The target is an antitoxin Xre/MbcA/ParS-like toxin-binding domain-containing protein from the Terrabacteria group.

Target sequence: MNRLLEHTILAAHDPATGRFDASRLAKALNLTTKEMADILHRTPRGLLKNPDSQQLQSEMARIVQMIVQLRELLDGSMEYVRIWLRSPHPDLGGRTPLSYLIEGKPEVVEALIYAYEVGQPG

Starting minibinder sequence: QELSEREEGYFLYLLIRARRYFRGKGKLSNSEIRERVKEEVFRAIESDEPVDFEEVIERLRRAA

Predicted complex (target, then binder):
């Protein structure tokens, strides 16, 4: 139930198969193909050839879960999510959360979101 | 057109921090926190001074 709701809210999945689709996820987050490919450790060409491959599913699910949690913190607004990802954050030394995802360090972004959800000082 | 995209990003940063600070305290609604944080961002832009988060929180606390 929660996974299907996450898919529907973000429109990140192919409804015929139920799998996450990297092109749909990139569109939902207003990311370029290159940015999404970097996040998923693929080349842009390889990503476009097989955007819903089974090997991408766990990493895309991780990203989708992070985004759904962030969206709830931002008044349910995907517009705010997109802006947040690209905005410099003092807690990240002026880097953007997106830059950490691109570098393959999603745990940095997850730690920020976790701190917001539990209300603990970072 | 109130805020540029960069300024909107900074607004969101302060908004989440303010909502985290007041979480569970019940004094300010989410809508009130949003409006007051937006006012603080406009104040900082007009004064051309950096936002001091602790001063923002103190002003929000007094308004509660």
């Amino acid at each position: 139930m929660n996974r299907l709701l996450e898919h529907t809210i973000l429109a990140a999945h192919d409804p015929a198969t139920g799998r996450f689709d990297a092109s749909r996820l990139a569109k939902a987050l207003n990311l370029t193909t290159k940015e999404m490919a970097d996040i998923l450790h693929r080349t842009p060409r390889g990503l476009l050839k097989n955007p819903d491959s089974q090997q991408l599913q766990s990493e895309m699910a991780r990203i989708v879960q992070m985004i759904v949690q962030l969206r709830e913190l931002l008044d349910g607004s995907m517009e705010y999510v997109r802006i947040w990802l690209r905005s410099p954050h003092p807690d990240l030394g002026g880097r953007t959360p997106l830059s950490y995802l691109i570098e393959g360090k999603p745990e940095v972004v997850e730690a920020l979101i976790y701190a917001y959800e539990v209300g603990q000082p970072g | 057109q109130e805020l540029s995209e960069r300024e909107e990003g900074y607004f969101l940063y302060l908004l989440i921090r303010a909502r985290r600070y007041f979480r569970g305290k019940g004094k300010l609604s989410n809508s009130e926190i949003r409006e007051r944080v937006k006012e603080e961002v406009f104040r900082a832009i007009e004064s051309d001074e950096p936002v001091d988060f602790e001063e923002v929180i103190e002003r929000l606390r007094r308004a509660a």

All structures here are predicted, and every verdict on binding is computed from their interfaces rather than measured.

Q: What does Leu15Ser, in the binder's first helix, do to the starting design?

A: The mutant is predicted to bind worse. Neither the leucine nor the serine version can be placed reliably on the target, so contacts cannot explain the cost of this smaller, polar side chain. The starting design remains the parent sequence, the best so far and the basis for the next mutation.

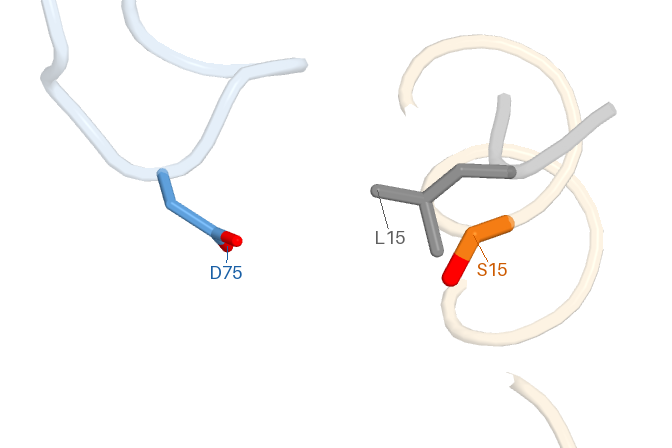
Leu15Ser is shown with target Asp75, with the old side chain gray, the new one orange and the target residue blue. The close-ups each come from a single predicted structure, whose polar contacts are dashed; the text counts only contacts that most of the models share.

Q: How does the binder fare with Arg23Phe + Arg34Ile, in its loop and second helix respectively?

A: It is a poorer predicted binder. Two positive charges give way to hydrophobic groups, but the binding mode is uncertain both before and after, and neither mutation can be singled out. Both arginines stay.

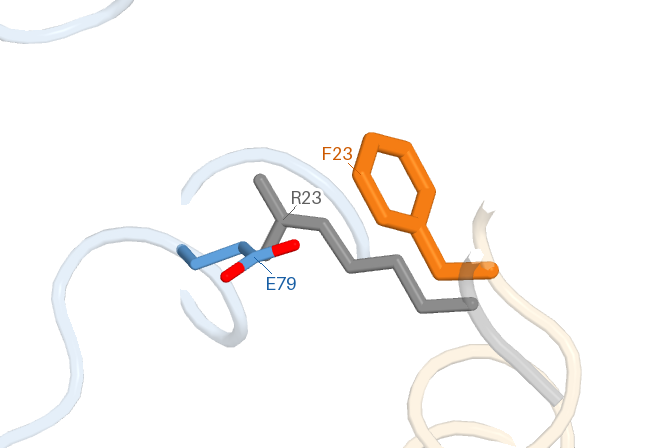
Arg23Phe is shown with target Glu79, with the old binder laid onto the new pose.

Q: What follows from Asn30Arg in the binder's second helix?

A: This mutation is expected to enhance affinity. The binder, previously without a clear placement, now docks with Arg30 forming a salt bridge to Asp75 in a target loop. Arginine offers reach and a positive charge that asparagine lacks, which probably helps anchor the complex. The mutant becomes the parent sequence.

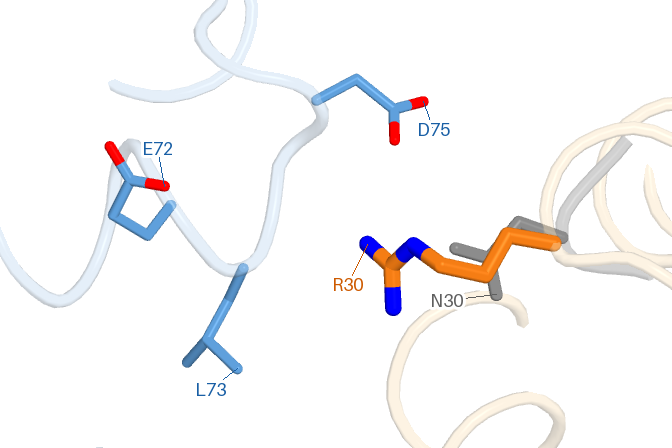
Asn30Arg is shown with target Glu72, Leu73 and Asp75.

Q: What happens with Tyr21Met + Arg30His, one mutation in each of the binder's first two helices?

A: The mutant is predicted to bind far worse. In the parent sequence, binder Tyr21 has no consistent target partner, while Arg30 pairs with target Asp75; the mutant has no dependable placement. Histidine, shorter and mostly neutral, is probably a poor substitute in that salt bridge, although the methionine may also contribute. Neither is kept.

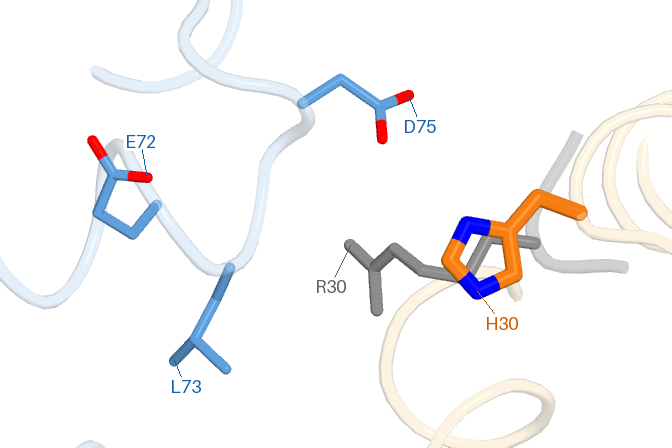
Arg30His is shown with target Glu72, Leu73 and Asp75.

Q: How does Tyr10Arg, in the binder's first helix, compare with the parent sequence?

A: Predicted binding is essentially unchanged. Tyrosine and arginine both just graze target Pro90, which suggests that this position bears little load. Binder Glu5 loses its packing against target Ile83 without evident cost. Tyr10 is retained.

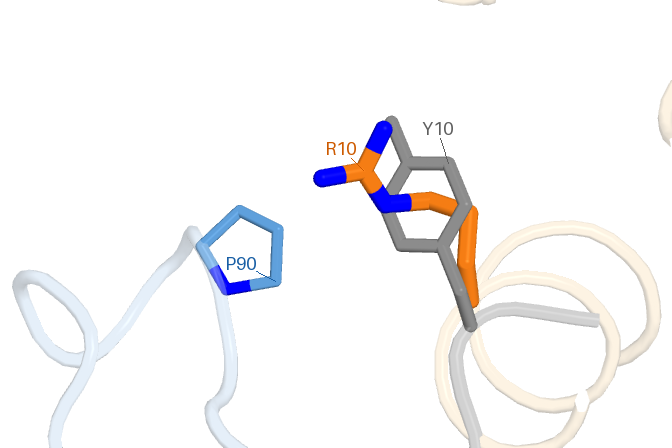
Tyr10Arg is shown with target Pro90.

Q: What is the effect of Arg30Met in the binder's second helix?

A: It is expected to reduce affinity. Arginine's salt bridge to target Asp75 is gone, and the binder no longer settles convincingly on the target. Methionine is long and flexible but uncharged, so, taken with the asparagine and histidine versions, it points to charge as the useful feature. Arg30 stays.

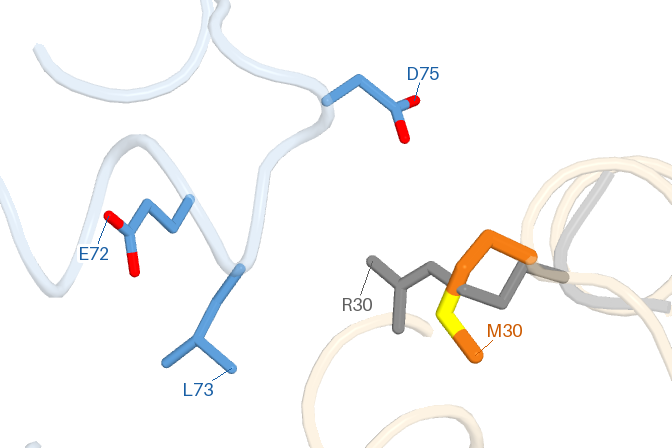
Arg30Met is shown with target Glu72, Leu73 and Asp75.

Q: What comes of Tyr10Met + Arg19Tyr, both in the binder's first helix?

A: The pair makes a poorer predicted binder. Met10 loses tyrosine's faint contact with target Pro90, and Tyr19 merely rests against target Asp75, where arginine forms a salt bridge. Elsewhere, binder Leu15 gains packing against target Tyr80, and binder Arg20 gains a hydrogen bond to the backbone of target Glu117. However, binder Glu5 and Glu8 lose their packing against target Ile83 and Tyr80 respectively, and binder Arg34 loses its hydrogen bond to that tyrosine. The missing charge pair is a plausible cause, but this mutant cannot separate the two mutations. Both are dropped.

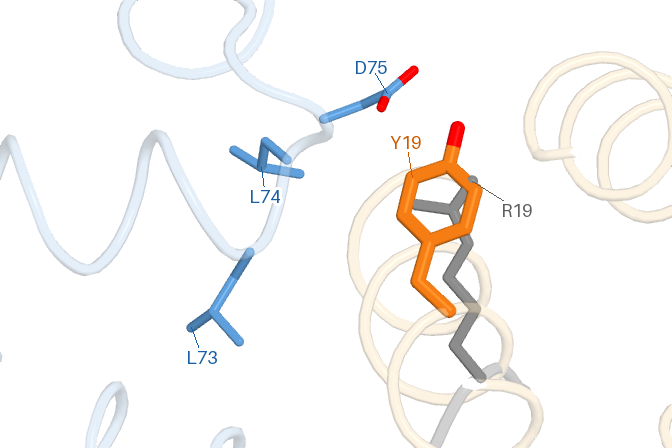
Arg19Tyr is shown with target Leu73, Leu74 and Asp75.

Q: How does the binder respond to Arg19Phe in its first helix?

A: It is predicted to bind worse. Phenylalanine cannot reproduce arginine's salt bridge with target Asp75, and the binding mode becomes uncertain. A nonpolar ring seems ill suited to this carboxylate, and the parent sequence stands.

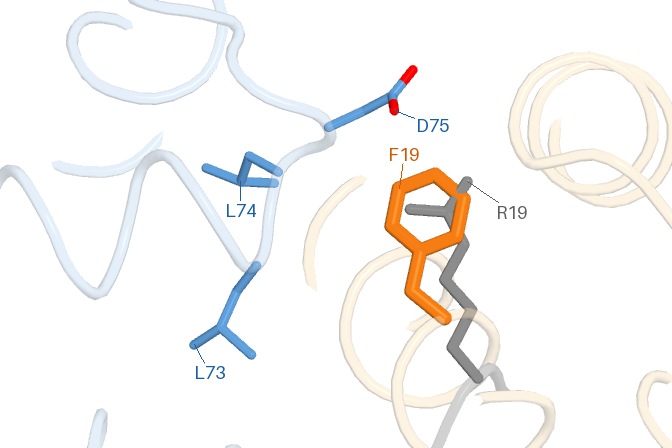
Arg19Phe is shown with target Leu73, Leu74 and Asp75.

Q: What does Glu5Ile do near the start of the binder's first helix?

A: Expected affinity stays about level. Glutamate lies against target Ile83, whereas isoleucine only brushes target Ile83 and Ser87, and binder Glu8 loses its packing against target Tyr80. Extra hydrophobicity apparently brings nothing without a closer fit. Glu5 is retained.

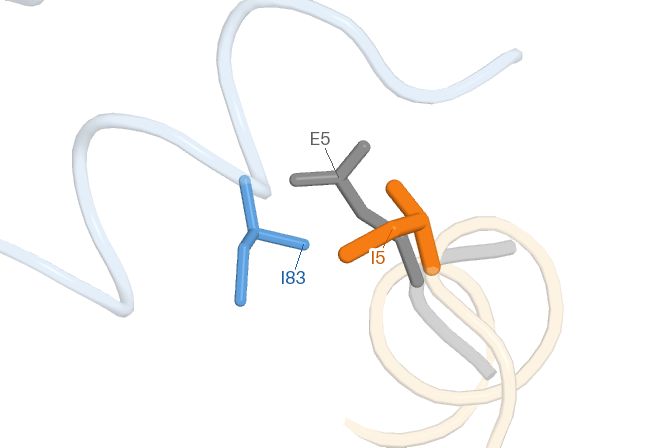
Glu5Ile is shown with target Ile83.

Q: How does Leu12Asn, in the binder's first helix, fare?

A: This mutant is a much poorer predicted binder. Leucine nestles among target Leu74, Tyr80, Ile83 and Trp84, while the asparagine version has no trustworthy placement. Asparagine is similar in size, so the likely problem is its polar amide, which is costly to bury against a hydrophobic patch. Leu12 stays.

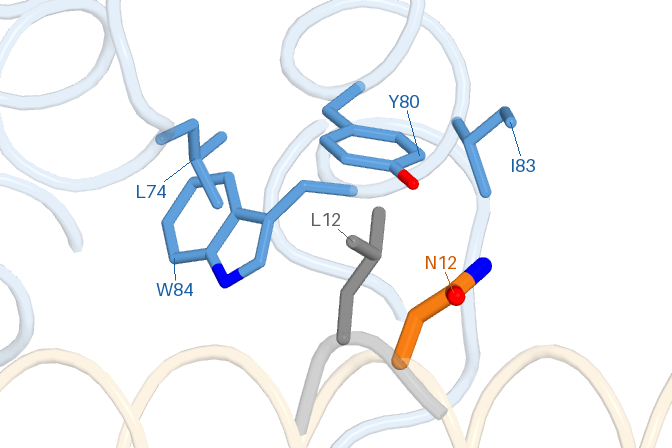
Leu12Asn is shown with target Leu74, Tyr80, Ile83 and Trp84.

Q: What happens when the binder carries Arg19Tyr alone?

A: The mutation is expected to reduce affinity. The salt bridge to target Asp75 is lost, along with any well-defined docking. Tyr19 is thus a liability even without Met10, and its agreement with Phe19 suggests that a ring, with or without a hydroxyl, cannot replace the positive charge. Arg19 stays.

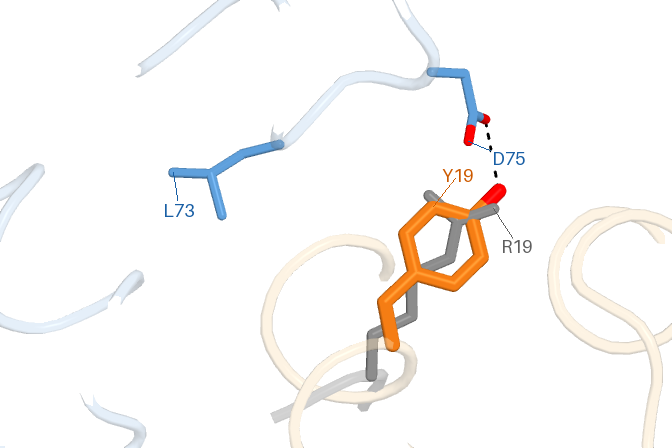
Arg19Tyr is shown with target Leu73 and Asp75.

Q: What is the result of Glu8Val in the binder's first helix?

A: The mutant is predicted to bind much worse. Glutamate packs against Tyr80 and Ile83 on a target helix, but with valine the binder's position is unresolved. Short, branched valine may lack the reach or may favor the helix less, though the contacts do not establish why the loss is so large. Glu8 is kept.

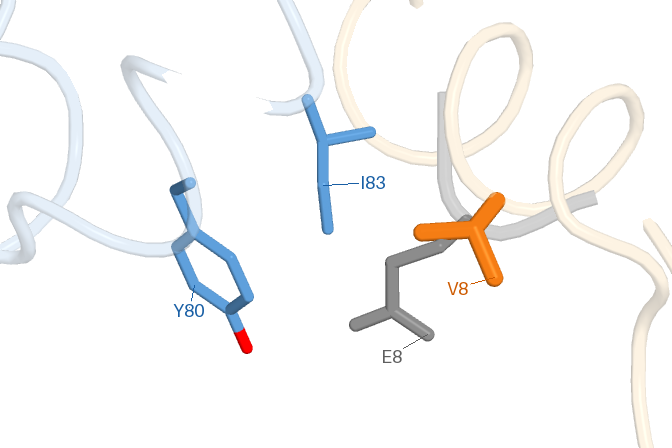
Glu8Val is shown with target Tyr80 and Ile83.

Q: What does Arg20His do toward the end of the binder's first helix?

A: It yields a far better predicted binder. Arginine lies against target Tyr116 and Gly119. His20 keeps those contacts, extends its packing to target Gln120 and Pro121, and hydrogen bonds to the backbone of Tyr116 and Gln120. Binder Arg17 also comes to rest against target Tyr116. The more compact residue may let the target's C-terminal tail draw closer. This mutant becomes the parent sequence.

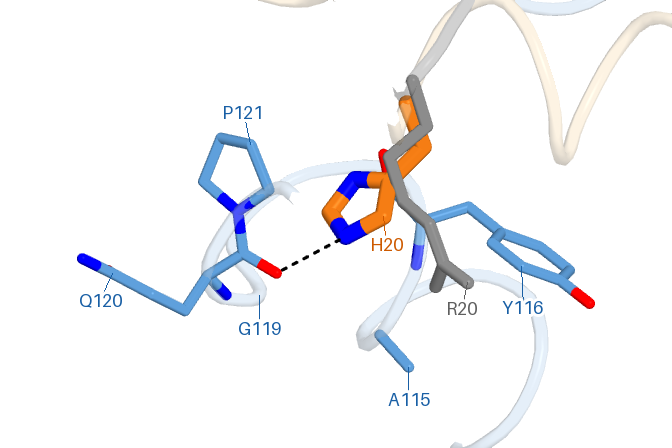
Arg20His is shown with target Ala115, Tyr116, Gly119, Gln120 and Pro121.

Q: How does Tyr21Gln, at the neighboring binder position, compare?

A: It is predicted to bind worse. In the current parent sequence, Tyr21 leans on target Gly122, whereas glutamine only skims target Pro121 and Gly122. Binder Arg23 also loses its hydrogen bond to the backbone of target Tyr116. The broad aromatic ring may help support the target's tail, and it is retained.

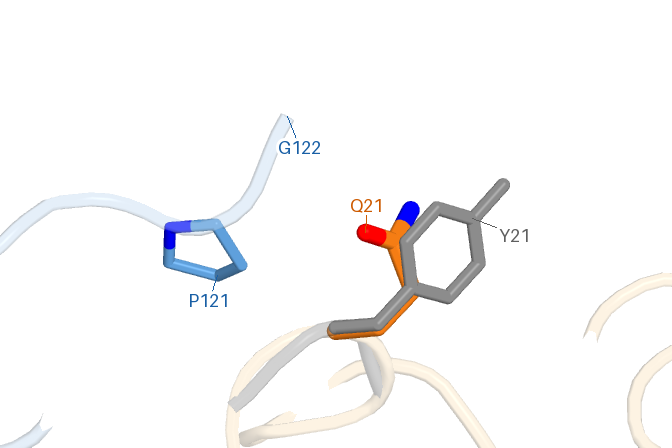
Tyr21Gln is shown with target Pro121 and Gly122.

Q: What follows from His20Tyr in the binder's first helix?

A: The mutation is expected to reduce affinity sharply. Histidine's hydrogen bonds to the backbone of target Tyr116 and Gln120 disappear, as does its packing along the tail. Tyrosine instead hydrogen bonds to target Gln69, Glu117 and the backbone of Ile113, and sits against Leu73, Tyr116 and Glu117. Binder Tyr10 gains packing against target Pro90, while binder Arg23 trades hydrogen bonds to the backbone of target Tyr116 and Glu117 for a salt bridge with Glu117. The new contacts apparently fail to compensate for a bulkier ring disrupting the fit to the tail. The parent sequence stands.

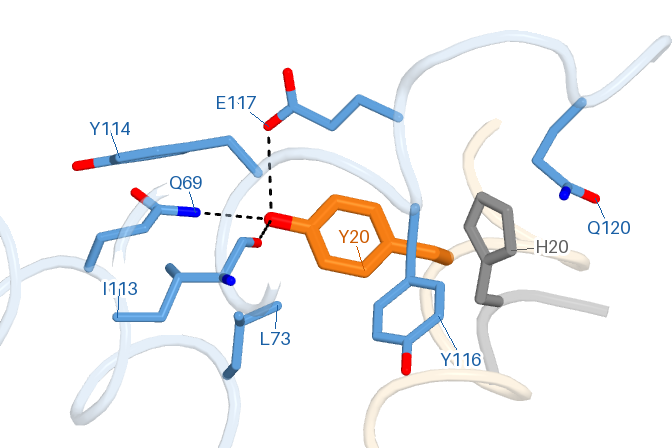
His20Tyr is shown with target Gln69, Leu73, Ile113, Tyr114, Tyr116, Glu117 and Gln120.

Q: What comes of His20Ala + Arg23Lys, in the binder's first helix and the following loop?

A: The mutant is predicted to bind better. Ala20 has fewer partners than histidine, but still packs against target Tyr116 and makes a backbone-to-backbone hydrogen bond with Gln120, which needs no polar side chain. Where Arg23 hydrogen bonds to the backbone of target Tyr116, Glu117 and Gly119, Lys23 keeps the Glu117 bond and lies along Glu117, Val118 and Gly119.

Elsewhere, binder Tyr10 and Arg34 gain packing against target Pro90 and Tyr80 respectively, and binder Arg30 gains a hydrogen bond to the backbone of target Leu73. Binder Leu12 loses its packing against target Leu74 and Trp84. This suggests a resettling of the whole binder, for which neither mutation alone can be credited. Both are carried forward.

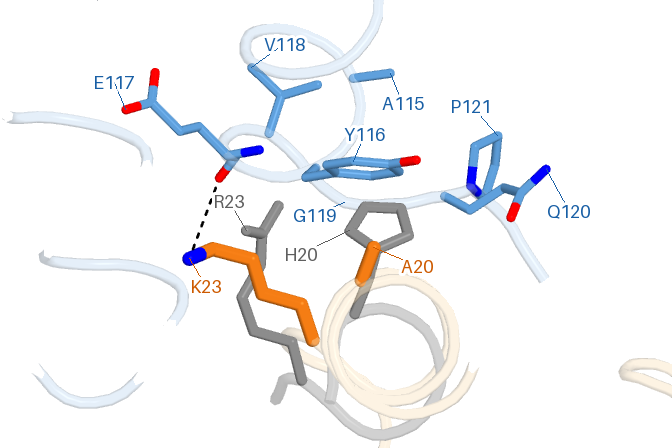
His20Ala + Arg23Lys is shown with target residues Ala115 through Pro121.

The best design overall differs from the start by Arg20Ala + Arg23Lys + Asn30Arg and is a far better predicted binder.

Final sequence: QELSEREEGYFLYLLIRARAYFKGKGKLSRSEIRERVKEEVFRAIESDEPVDFEEVIERLRRAA

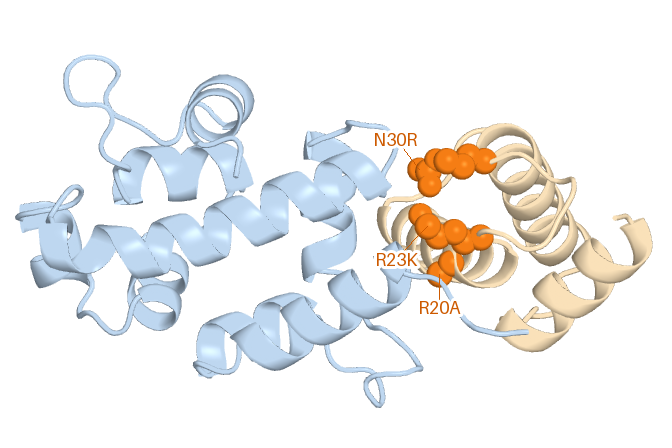
The whole final complex is shown with the target pale blue, the binder pale orange and the side chains that differ from the start as orange spheres.

Against this target, the predictions favor long, positively charged side chains around Asp75. Binder Arg19, Arg30 and Arg34 all form salt bridges to it, with single mutations supporting the first two. They also favor a hydrophobic residue such as leucine at binder position 12, facing target Tyr80 and Ile83, with glutamate kept nearby at position 8. Binder Ile16 against target Leu73, Leu74 and Tyr116, binder Tyr13 against target His89 through Asp91, and binder Arg17 paired with target Asp91 fill out the modelled interface, though no mutant tests them.

Along the target's C-terminal tail, the predictions favor close packing and hydrogen bonds to the backbone. That means a compact residue at binder position 20 (histidine, or alanine together with Lys23) and tyrosine over glutamine at position 21. Binder positions 5 and 10 each tolerate the single mutation tried, without benefit. The changes to avoid, all expected to reduce affinity, are uncharged replacements at binder positions 19 and 30, valine at 8, asparagine at 12, serine at 15 and a bulky tyrosine at 20.